Interviewer: How does a binder grip a site where short helices and a loop mix greasy side chains, charges and exposed backbone?

Designer: It has to match shape while giving buried polar groups partners. Here a nanobody faces an HTH MerR-type domain-containing protein from Aureispira. Every structure and binding outcome we discuss is computed, not measured.

Interviewer: The target is: MSTLHQLAIGLSVSEKTLHAWNKSFKLTPTLNVEGHLVYTPSEKDLLLQIHHLIKERGFTIAGAKKELKKGPLDEKKKETIQKWREIQQFLVQLKDSID

The starting nanobody is: DVQLVESGGGLVQAGGSLRVSCAASGRSVSDYDVGWFRQAPGKEREFVAAIFRYGGSAYYADSVKGRFTISRDSAKNTVYLQMNSLKPEDTAVYYCAAIDPDKGGVVTRPSSYDYWGQGTQVTVSS

The predicted pose of the binder on its target:
């Protein structure tokens, strides 16, 4: 599970932006024992798709909602999302190795 | 309906700075995704920058990234475009535009925008 803070860093967006996306896309991250908001793996996958649509392709929130309703992503979109997952995982591993 | 009026255009020397403003009336500018476009004589209207309705994050064309900054002042109901390190190729009429929040779209596409201002001229001399 990933914290809101970790995802903000990994996606290069503000925490304010993630809170706005939580509200708009009806994500309900929960508090862990340390008092930090955390996302499930499925919520993380959705946030990666939202990030791609908004930050890479320039969709508005309303446009992104319509795009997500179109069903399965084509093969090119799946490859792009997977590349971003790999980059994010690399950045998290790099951050952990520096600590 | 929202009405948009640009101002702050003018003549500026290359390397200089200028801030153009987009004043909204009729509705709060904070209800819209707002973009700036520009059109030079004989060319098609091109995307410059947009500020998203939520969170105030921004999206920039590669040609202006690092030089231009879009911002919003909700108290003044105004969106600004701060233009630094201006070049002669930045010479154009600058238009602000807003996307109907219920329709949505893609901020780089003029067809996504439902409301347009009349434009303000920016001229950058060498």
């Amino acid at each position: 599970m990933s914290t809101l803070h970790q995802l903000a860093i990994g996606l290069s967006v503000s925490e304010k932006t993630l809170h706005a996306w939580n509200k708009s896309f009806k994500l309900t991250p929960t508090l862990n024992v340390e008092g930090h908001l955390v996302y499930t793996p499925s919520e993380k996958d959705l946030l990666l798709q939202i990030h791609h649509l908004i930050k890479e392709r320039g969709f508005t929130i309303a446009g992104a909602k319509k795009e997500l309703k179109k069903g399965p992503l084509d093969e090119k979109k799946k490859e792009t999302i997977q590349k971003w997952r790999e980059i994010q995982q690399f950045l998290v591993q790099l951050k952990d190795s520096i600590d | 309906d929202v009405q948009l009026v640009e101002s702050g255009g003018g003549l500026v020397q290359a390397g200089g700075s200028l801030r153009v403003s987009c004043a909204a009336s009729g509705r709060s500018v904070s209800d819209y995704d707002v973009g700036w476009f520009r059109q030079a004589p004989g060319k098609e209207r091109e995307f410059v920058a947009a500020i998203f309705r939520y969170g105030g994050s921004a999206y920039y064309a590669d040609s202006v990234k690092g030089r231009f900054t879009i911002s919003r002042d909700s108290a003044k109901n105004t969106v600004y475009l701060q233009m630094n390190s201006l070049k002669p190729e930045d010479t154009a009429v600058y238009y602000c535009a807003a996307i109907d929040p219920d329709k949505g779209g893609v901020v780089t596409r003029p067809s996504s925008y439902d409301y347009w201002g009349q434009g303000t001229q920016v001229t950058v001399s060498s």

Numbering is sequential along each chain, not by an antibody scheme. First comes Y59M/D102Y. Binder Tyr59 lies against target Lys55 and Gly58 and hydrogen-bonds to Glu56's backbone; binder Asp102 grazes target Ala62 and Lys66. Does this weaken or strengthen the association?

Designer: It is predicted to weaken it, leaving no reliable pose. Losing tyrosine's ring and hydroxyl may matter, though either substitution could be responsible.

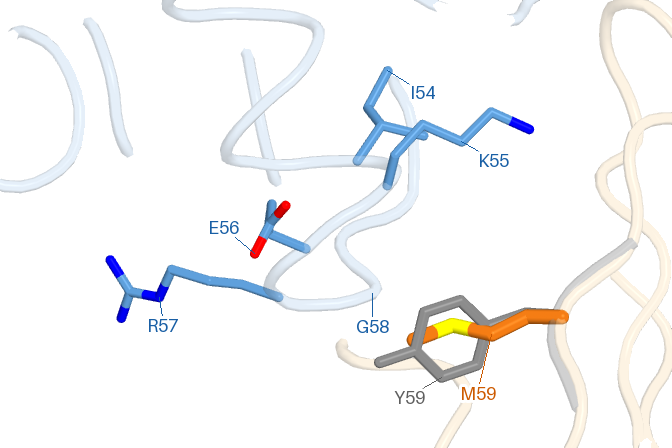
Y59M overlaid on the earlier pose near target Lys55, Glu56 and Gly58, with old side chains gray, new ones orange and target residues blue. Each close-up shows one of several predicted models, with close polar atoms joined by dashes; the description keeps to bonds found in a majority of the models.

Interviewer: In Y54E/G104A, Tyr54 rests on target Ala20 and Ile61, and Gly104 brushes target Thr60, Ala62 and Gly63. Is it an improvement?

Designer: Yes, a predicted improvement, and it becomes the current lead. Glu54 keeps tyrosine's partners, while Ala104 meets target Ala62 and Lys66, perhaps filling a small gap. Neighbouring contacts shift too, so neither substitution earns sole credit.

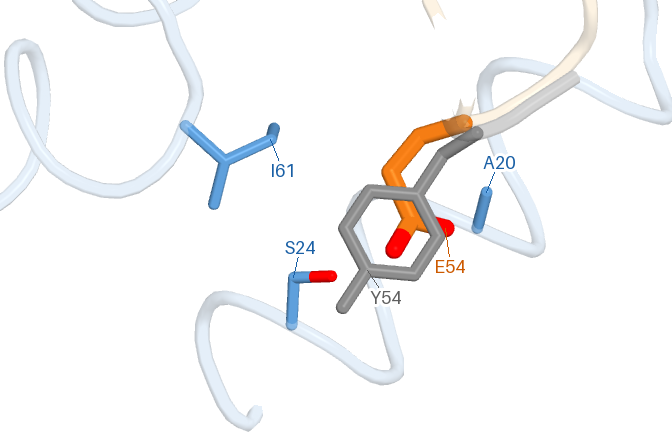
Y54E beside target Ala20, Ser24 and Ile61.

Interviewer: S57A/A104M changes Ser57, now against target Lys55, and that new alanine. Would binding be worse or better?

Designer: Much worse, the prediction says, with no dependable placement. Methionine may overfill the space beside target Ala62 and Lys66.

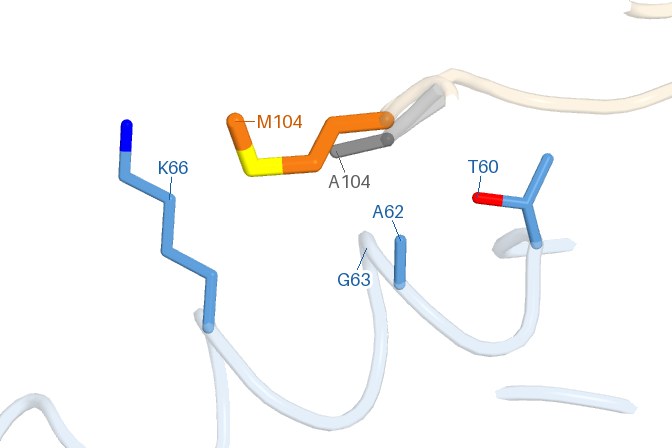
A104M near target Ala62 and Lys66.

Interviewer: Glu54 touches target Ala20 and Ile61; Val107 sits on target Gly58, bonded backbone to backbone. Good or bad for binding: E54A/V107S?

Designer: Very bad, as modelled. The complex becomes uncertain, possibly because both smaller side chains surrender packing.

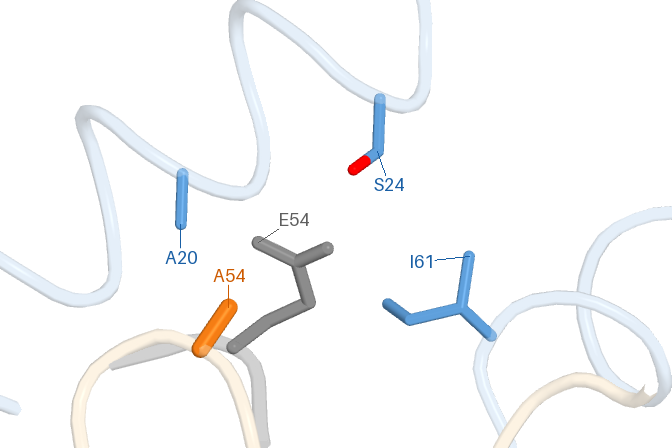
E54A overlaid on the earlier pose near target Ala20 and Ile61.

Interviewer: Tyr59 covers target Lys55, Glu56 and Gly58; Ala104 meets target Ala62 and Lys66. Does Y59D/A104S gain or lose affinity?

Designer: It loses a great deal of predicted affinity and finds no clear pose. Aspartate lacks the ring's broad surface and may repel target Glu56.

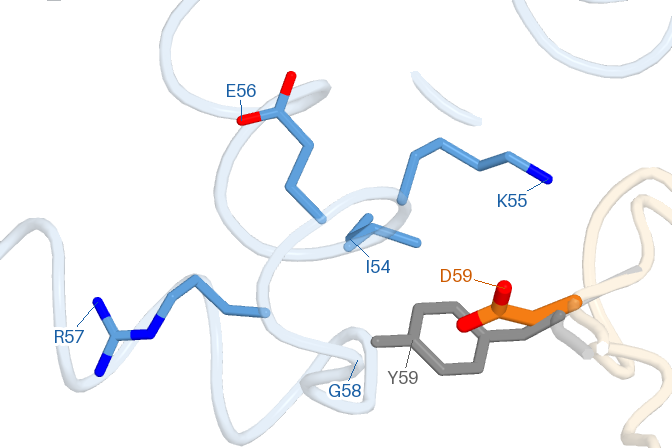
Y59D near target Lys55, Glu56 and Gly58.

Interviewer: E54Q/G55Y alters Glu54, on target Ala20 and Ile61, and Gly55, whose backbone bonds to target Thr17. Is the interaction likely to be reinforced?

Designer: No, it is predicted to be undermined. Gln54 hydrogen-bonds to target Ser24 and Tyr55 leans on target Lys16 and Ala20, but these apparently fail to replace the old contacts.

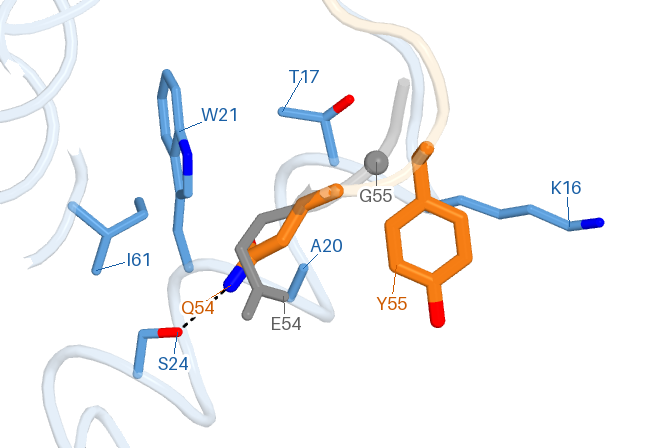
E54Q/G55Y near target Lys16, Ala20 and Ser24.

Interviewer: Ile99 touches target Thr60, and Val106 touches target Gly58 and Phe59. Does I99E/V106I weaken or strengthen association?

Designer: It sharply weakens the modelled association, and no pose is convincing. Burying glutamate's charge seems costlier than slightly enlarging valine.

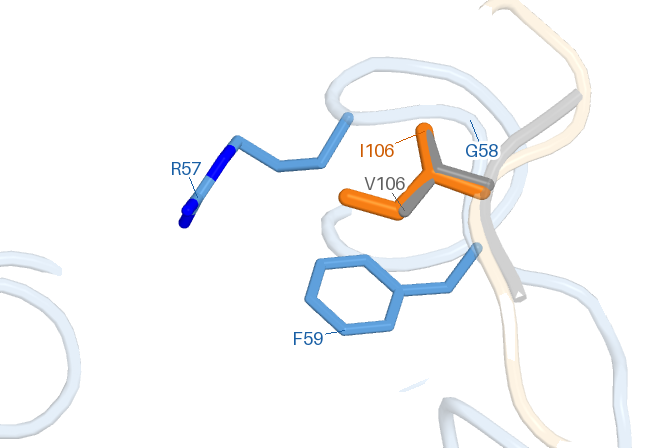
V106I beside target Gly58 and Phe59.

Interviewer: V106L/V107I changes both valines along target Gly58 and Phe59. Does it improve on the current lead?

Designer: No, the predictions are roughly equal, so the lead stays. Packing and the backbone bond to target Gly58 persist, suggesting room for slightly larger hydrophobic groups.

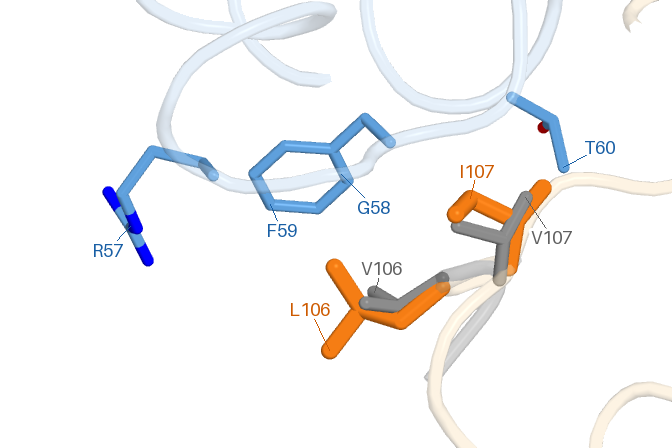
V106L/V107I along target Gly58, Phe59 and Thr60.

Interviewer: Ser57 touches target Lys55, and Gly105's backbone bonds to target Thr60. Would S57W/G105S make binding worse or better?

Designer: Worse, by prediction. Trp57 reaches target Ile54 and Lys55, Ser105 keeps the backbone bonds, and binder Phe52 gains packing. These contacts don't explain the decline.

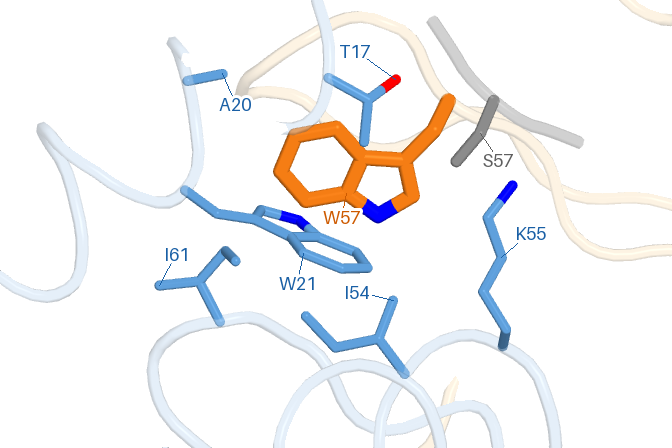
S57W near target Trp21, Ile54 and Lys55.

Interviewer: Good or bad: E54Y/V106D, replacing Glu54 on target Ala20 and Ile61, and Val106 on target Gly58 and Phe59?

Designer: Very bad for predicted binding, with no settled pose. The starting design accommodates Tyr54, so I suspect the aspartate, a charge facing target Phe59's ring.

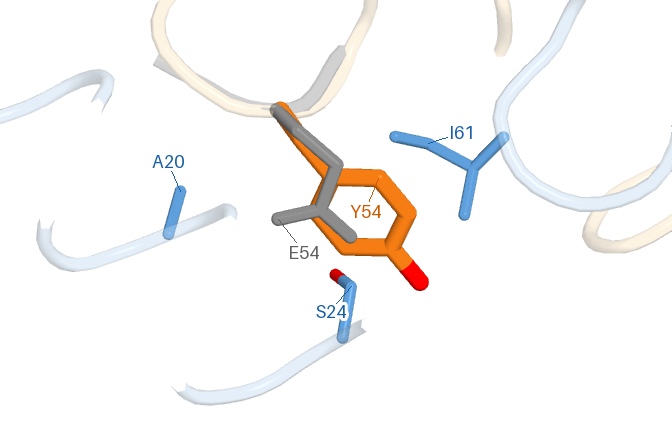
E54Y beside target Ala20 and Ile61.

Interviewer: Phe52 rests on target Ile54, and Lys103's backbone bonds to target Thr60. Does F52R/K103I gain or lose affinity?

Designer: It loses predicted affinity. Arg52 hydrogen-bonds to the backbone of target Ile54 and Phe59, and Ile103 keeps its bond. Ring packing disappears, however, and binder Ala104 leaves target Ala62, which may outweigh the gains.

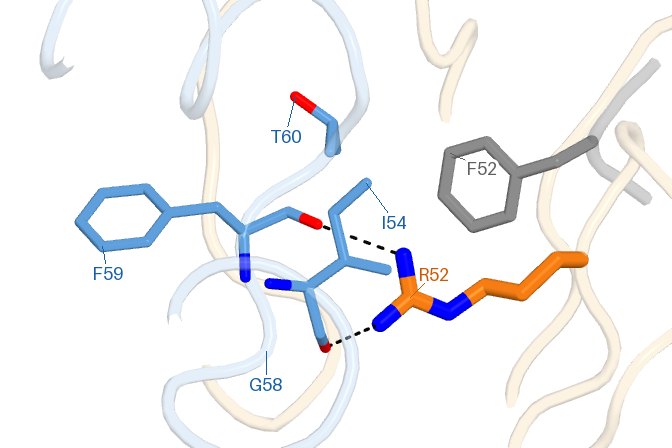
F52R near target Ile54 and Phe59.

Interviewer: Ile99 contacts target Thr60, and Val107 holds target Gly58. Is the interaction likely reinforced by I99L/V107R?

Designer: No, severely undermined in the model, which cannot place the binder with confidence. Arginine may be too long and polar there, although leucine's different branching could contribute.

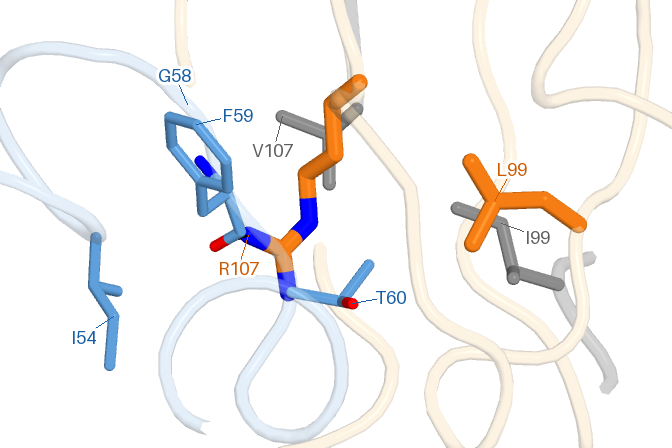
I99L/V107R near target Gly58 and Thr60.

Interviewer: F52L/V107I changes the residues on target Ile54 and Gly58, respectively. Weaker or stronger association?

Designer: Far weaker, as computed, without a credible pose. Ile107 is tolerated alongside Leu106, so suspicion falls on losing the ring at binder position 52.

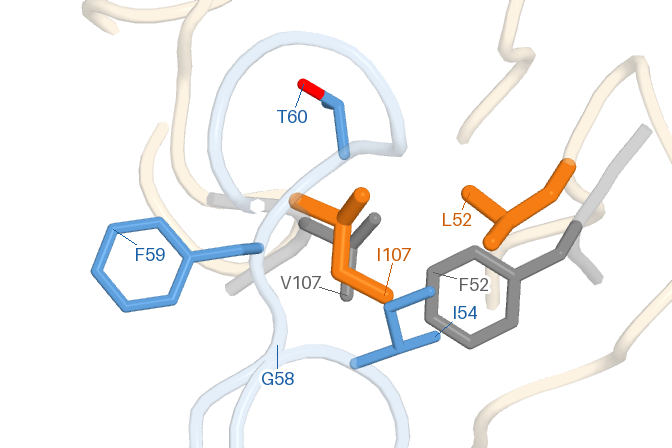
F52L/V107I near target Ile54 and Gly58.

Interviewer: Is F52L/E54Y an improvement, given that Phe52 meets target Ile54 and Glu54 meets target Ala20 and Ile61?

Designer: No, a large predicted step backward, and the docking is unresolved. Leu52 is again the likelier cause, though it never appears alone.

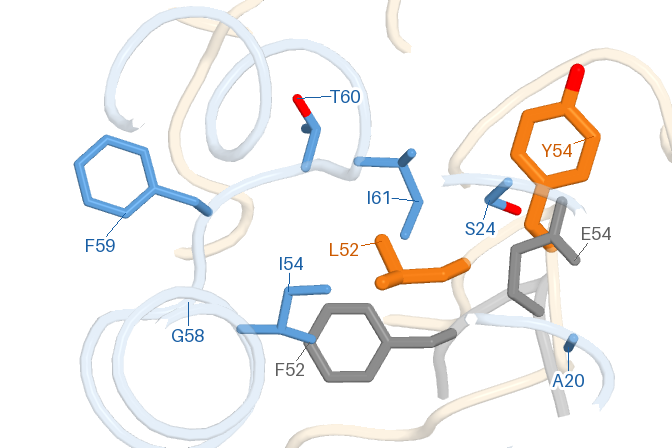
F52L/E54Y near target Ala20, Ile54 and Ile61.

Interviewer: Gly55's backbone bonds to target Thr17, and Ile99 touches target Thr60. Would G55L/I99Q bind worse or better?

Designer: It is expected to bind far worse, with no trustworthy arrangement. The loop may need glycine's flexibility, or glutamine may pack poorly in isoleucine's place.

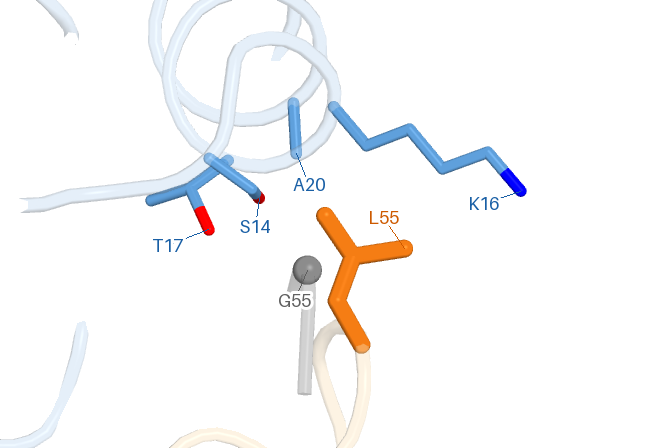
G55L near target Lys16, Thr17 and Ala20.

Interviewer: Phe52 lies on target Ile54, and Val106 on target Gly58 and Phe59. Good or bad: F52Y/V106F?

Designer: Good for predicted binding, and this design becomes the current lead. Tyr52 packs against target Ile54, Phe59 and Thr60 and hydrogen-bonds to the backbone of the first two, plausibly combining phenylalanine's packing with arginine's bonding. Phe106 meets target Phe59, ring against ring. Either or both may help.

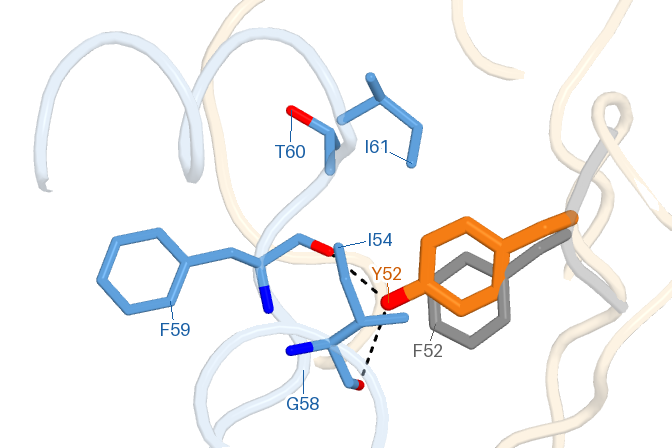
F52Y near target Ile54, Phe59 and Thr60.

Interviewer: Neither Gly56 nor Pro101 contacts the target steadily. Does G56D/P101V gain or lose affinity?

Designer: It gains substantial predicted affinity and takes over as the current lead. Asp56 hydrogen-bonds to target Ser14 and Thr17, whose hydroxyls suit a carboxylate. Binder Glu54 forms a salt bridge with target Lys23, and binder Asp102 engages target Ile61 and Ala62, though Tyr52 and Gly55 shed some contacts. Val101 still makes no steady contact, but removing proline may let its loop settle differently, so the credit remains undivided.

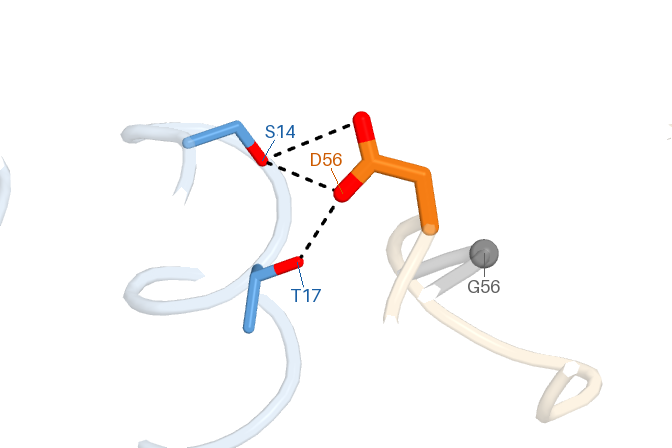
G56D beside target Ser14 and Thr17.

Interviewer: Ser57 now skims target Thr17, Trp21, Ile54 and Lys55. Asp102 packs on target Ile61 and Ala62, bonding to the latter's backbone. Is the interaction likely reinforced by S57H/D102E?

Designer: No, the prediction has it undermined. His57 adds packing on target Trp21, Ile54 and Lys55 and a backbone bond to Thr17, but Glu102 only grazes target Ala62. Its extra carbon may spoil aspartate's fit.

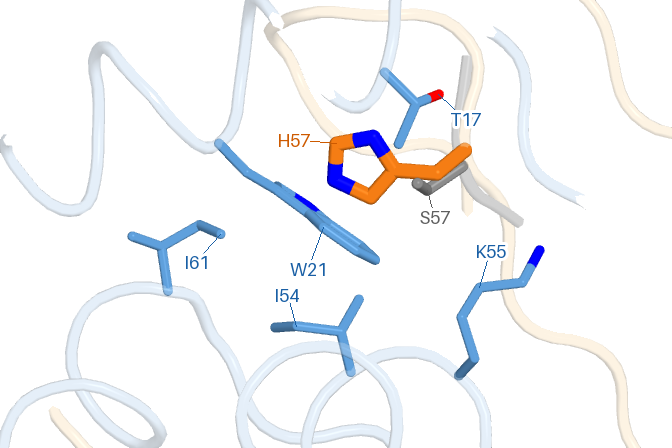
S57H near target Thr17, Trp21, Ile54 and Lys55.

Interviewer: Which design is best overall?

Designer: The one carrying F52Y/Y54E/G56D/P101V/G104A/V106F, with a confidently modelled interface and far better predicted binding than the start: DVQLVESGGGLVQAGGSLRVSCAASGRSVSDYDVGWFRQAPGKEREFVAAIYREGDSAYYADSVKGRFTISRDSAKNTVYLQMNSLKPEDTAVYYCAAIDVDKAGFVTRPSSYDYWGQGTQVTVSS

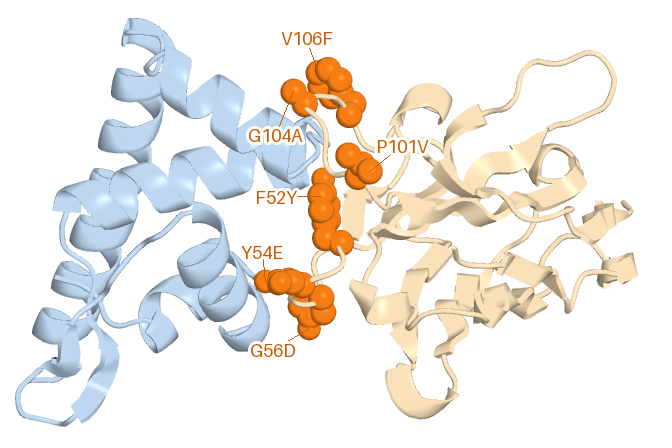
The final complex, with the target pale blue, the binder pale orange and side chains that differ from the start as orange spheres.

Interviewer: What does this target want from a binder?

Designer: The predictions favor backbone pairing, with binder Gly105 bonded to target Thr60 and Val107 to target Gly58. Around that they favor aromatics: Tyr52 on target Ile54 and Ile61, bonding to Phe59's backbone; Tyr59 across target Lys55 to Gly58; and Phe106 on target Phe59. Acidic side chains suit specific partners: Glu54 with target Lys23, Asp56 with target Ser14 and Thr17, and Asp102 with target Ala62's backbone.

In the binder, they also favor keeping Gly55, Ile99 and Val101, small residues at 57 and 104, and a compact hydrophobic one at 107. They disfavor removing the rings at 52 or 59, or putting charge at 99, 106 or 107. Because substitutions come in pairs, each preference remains an inference.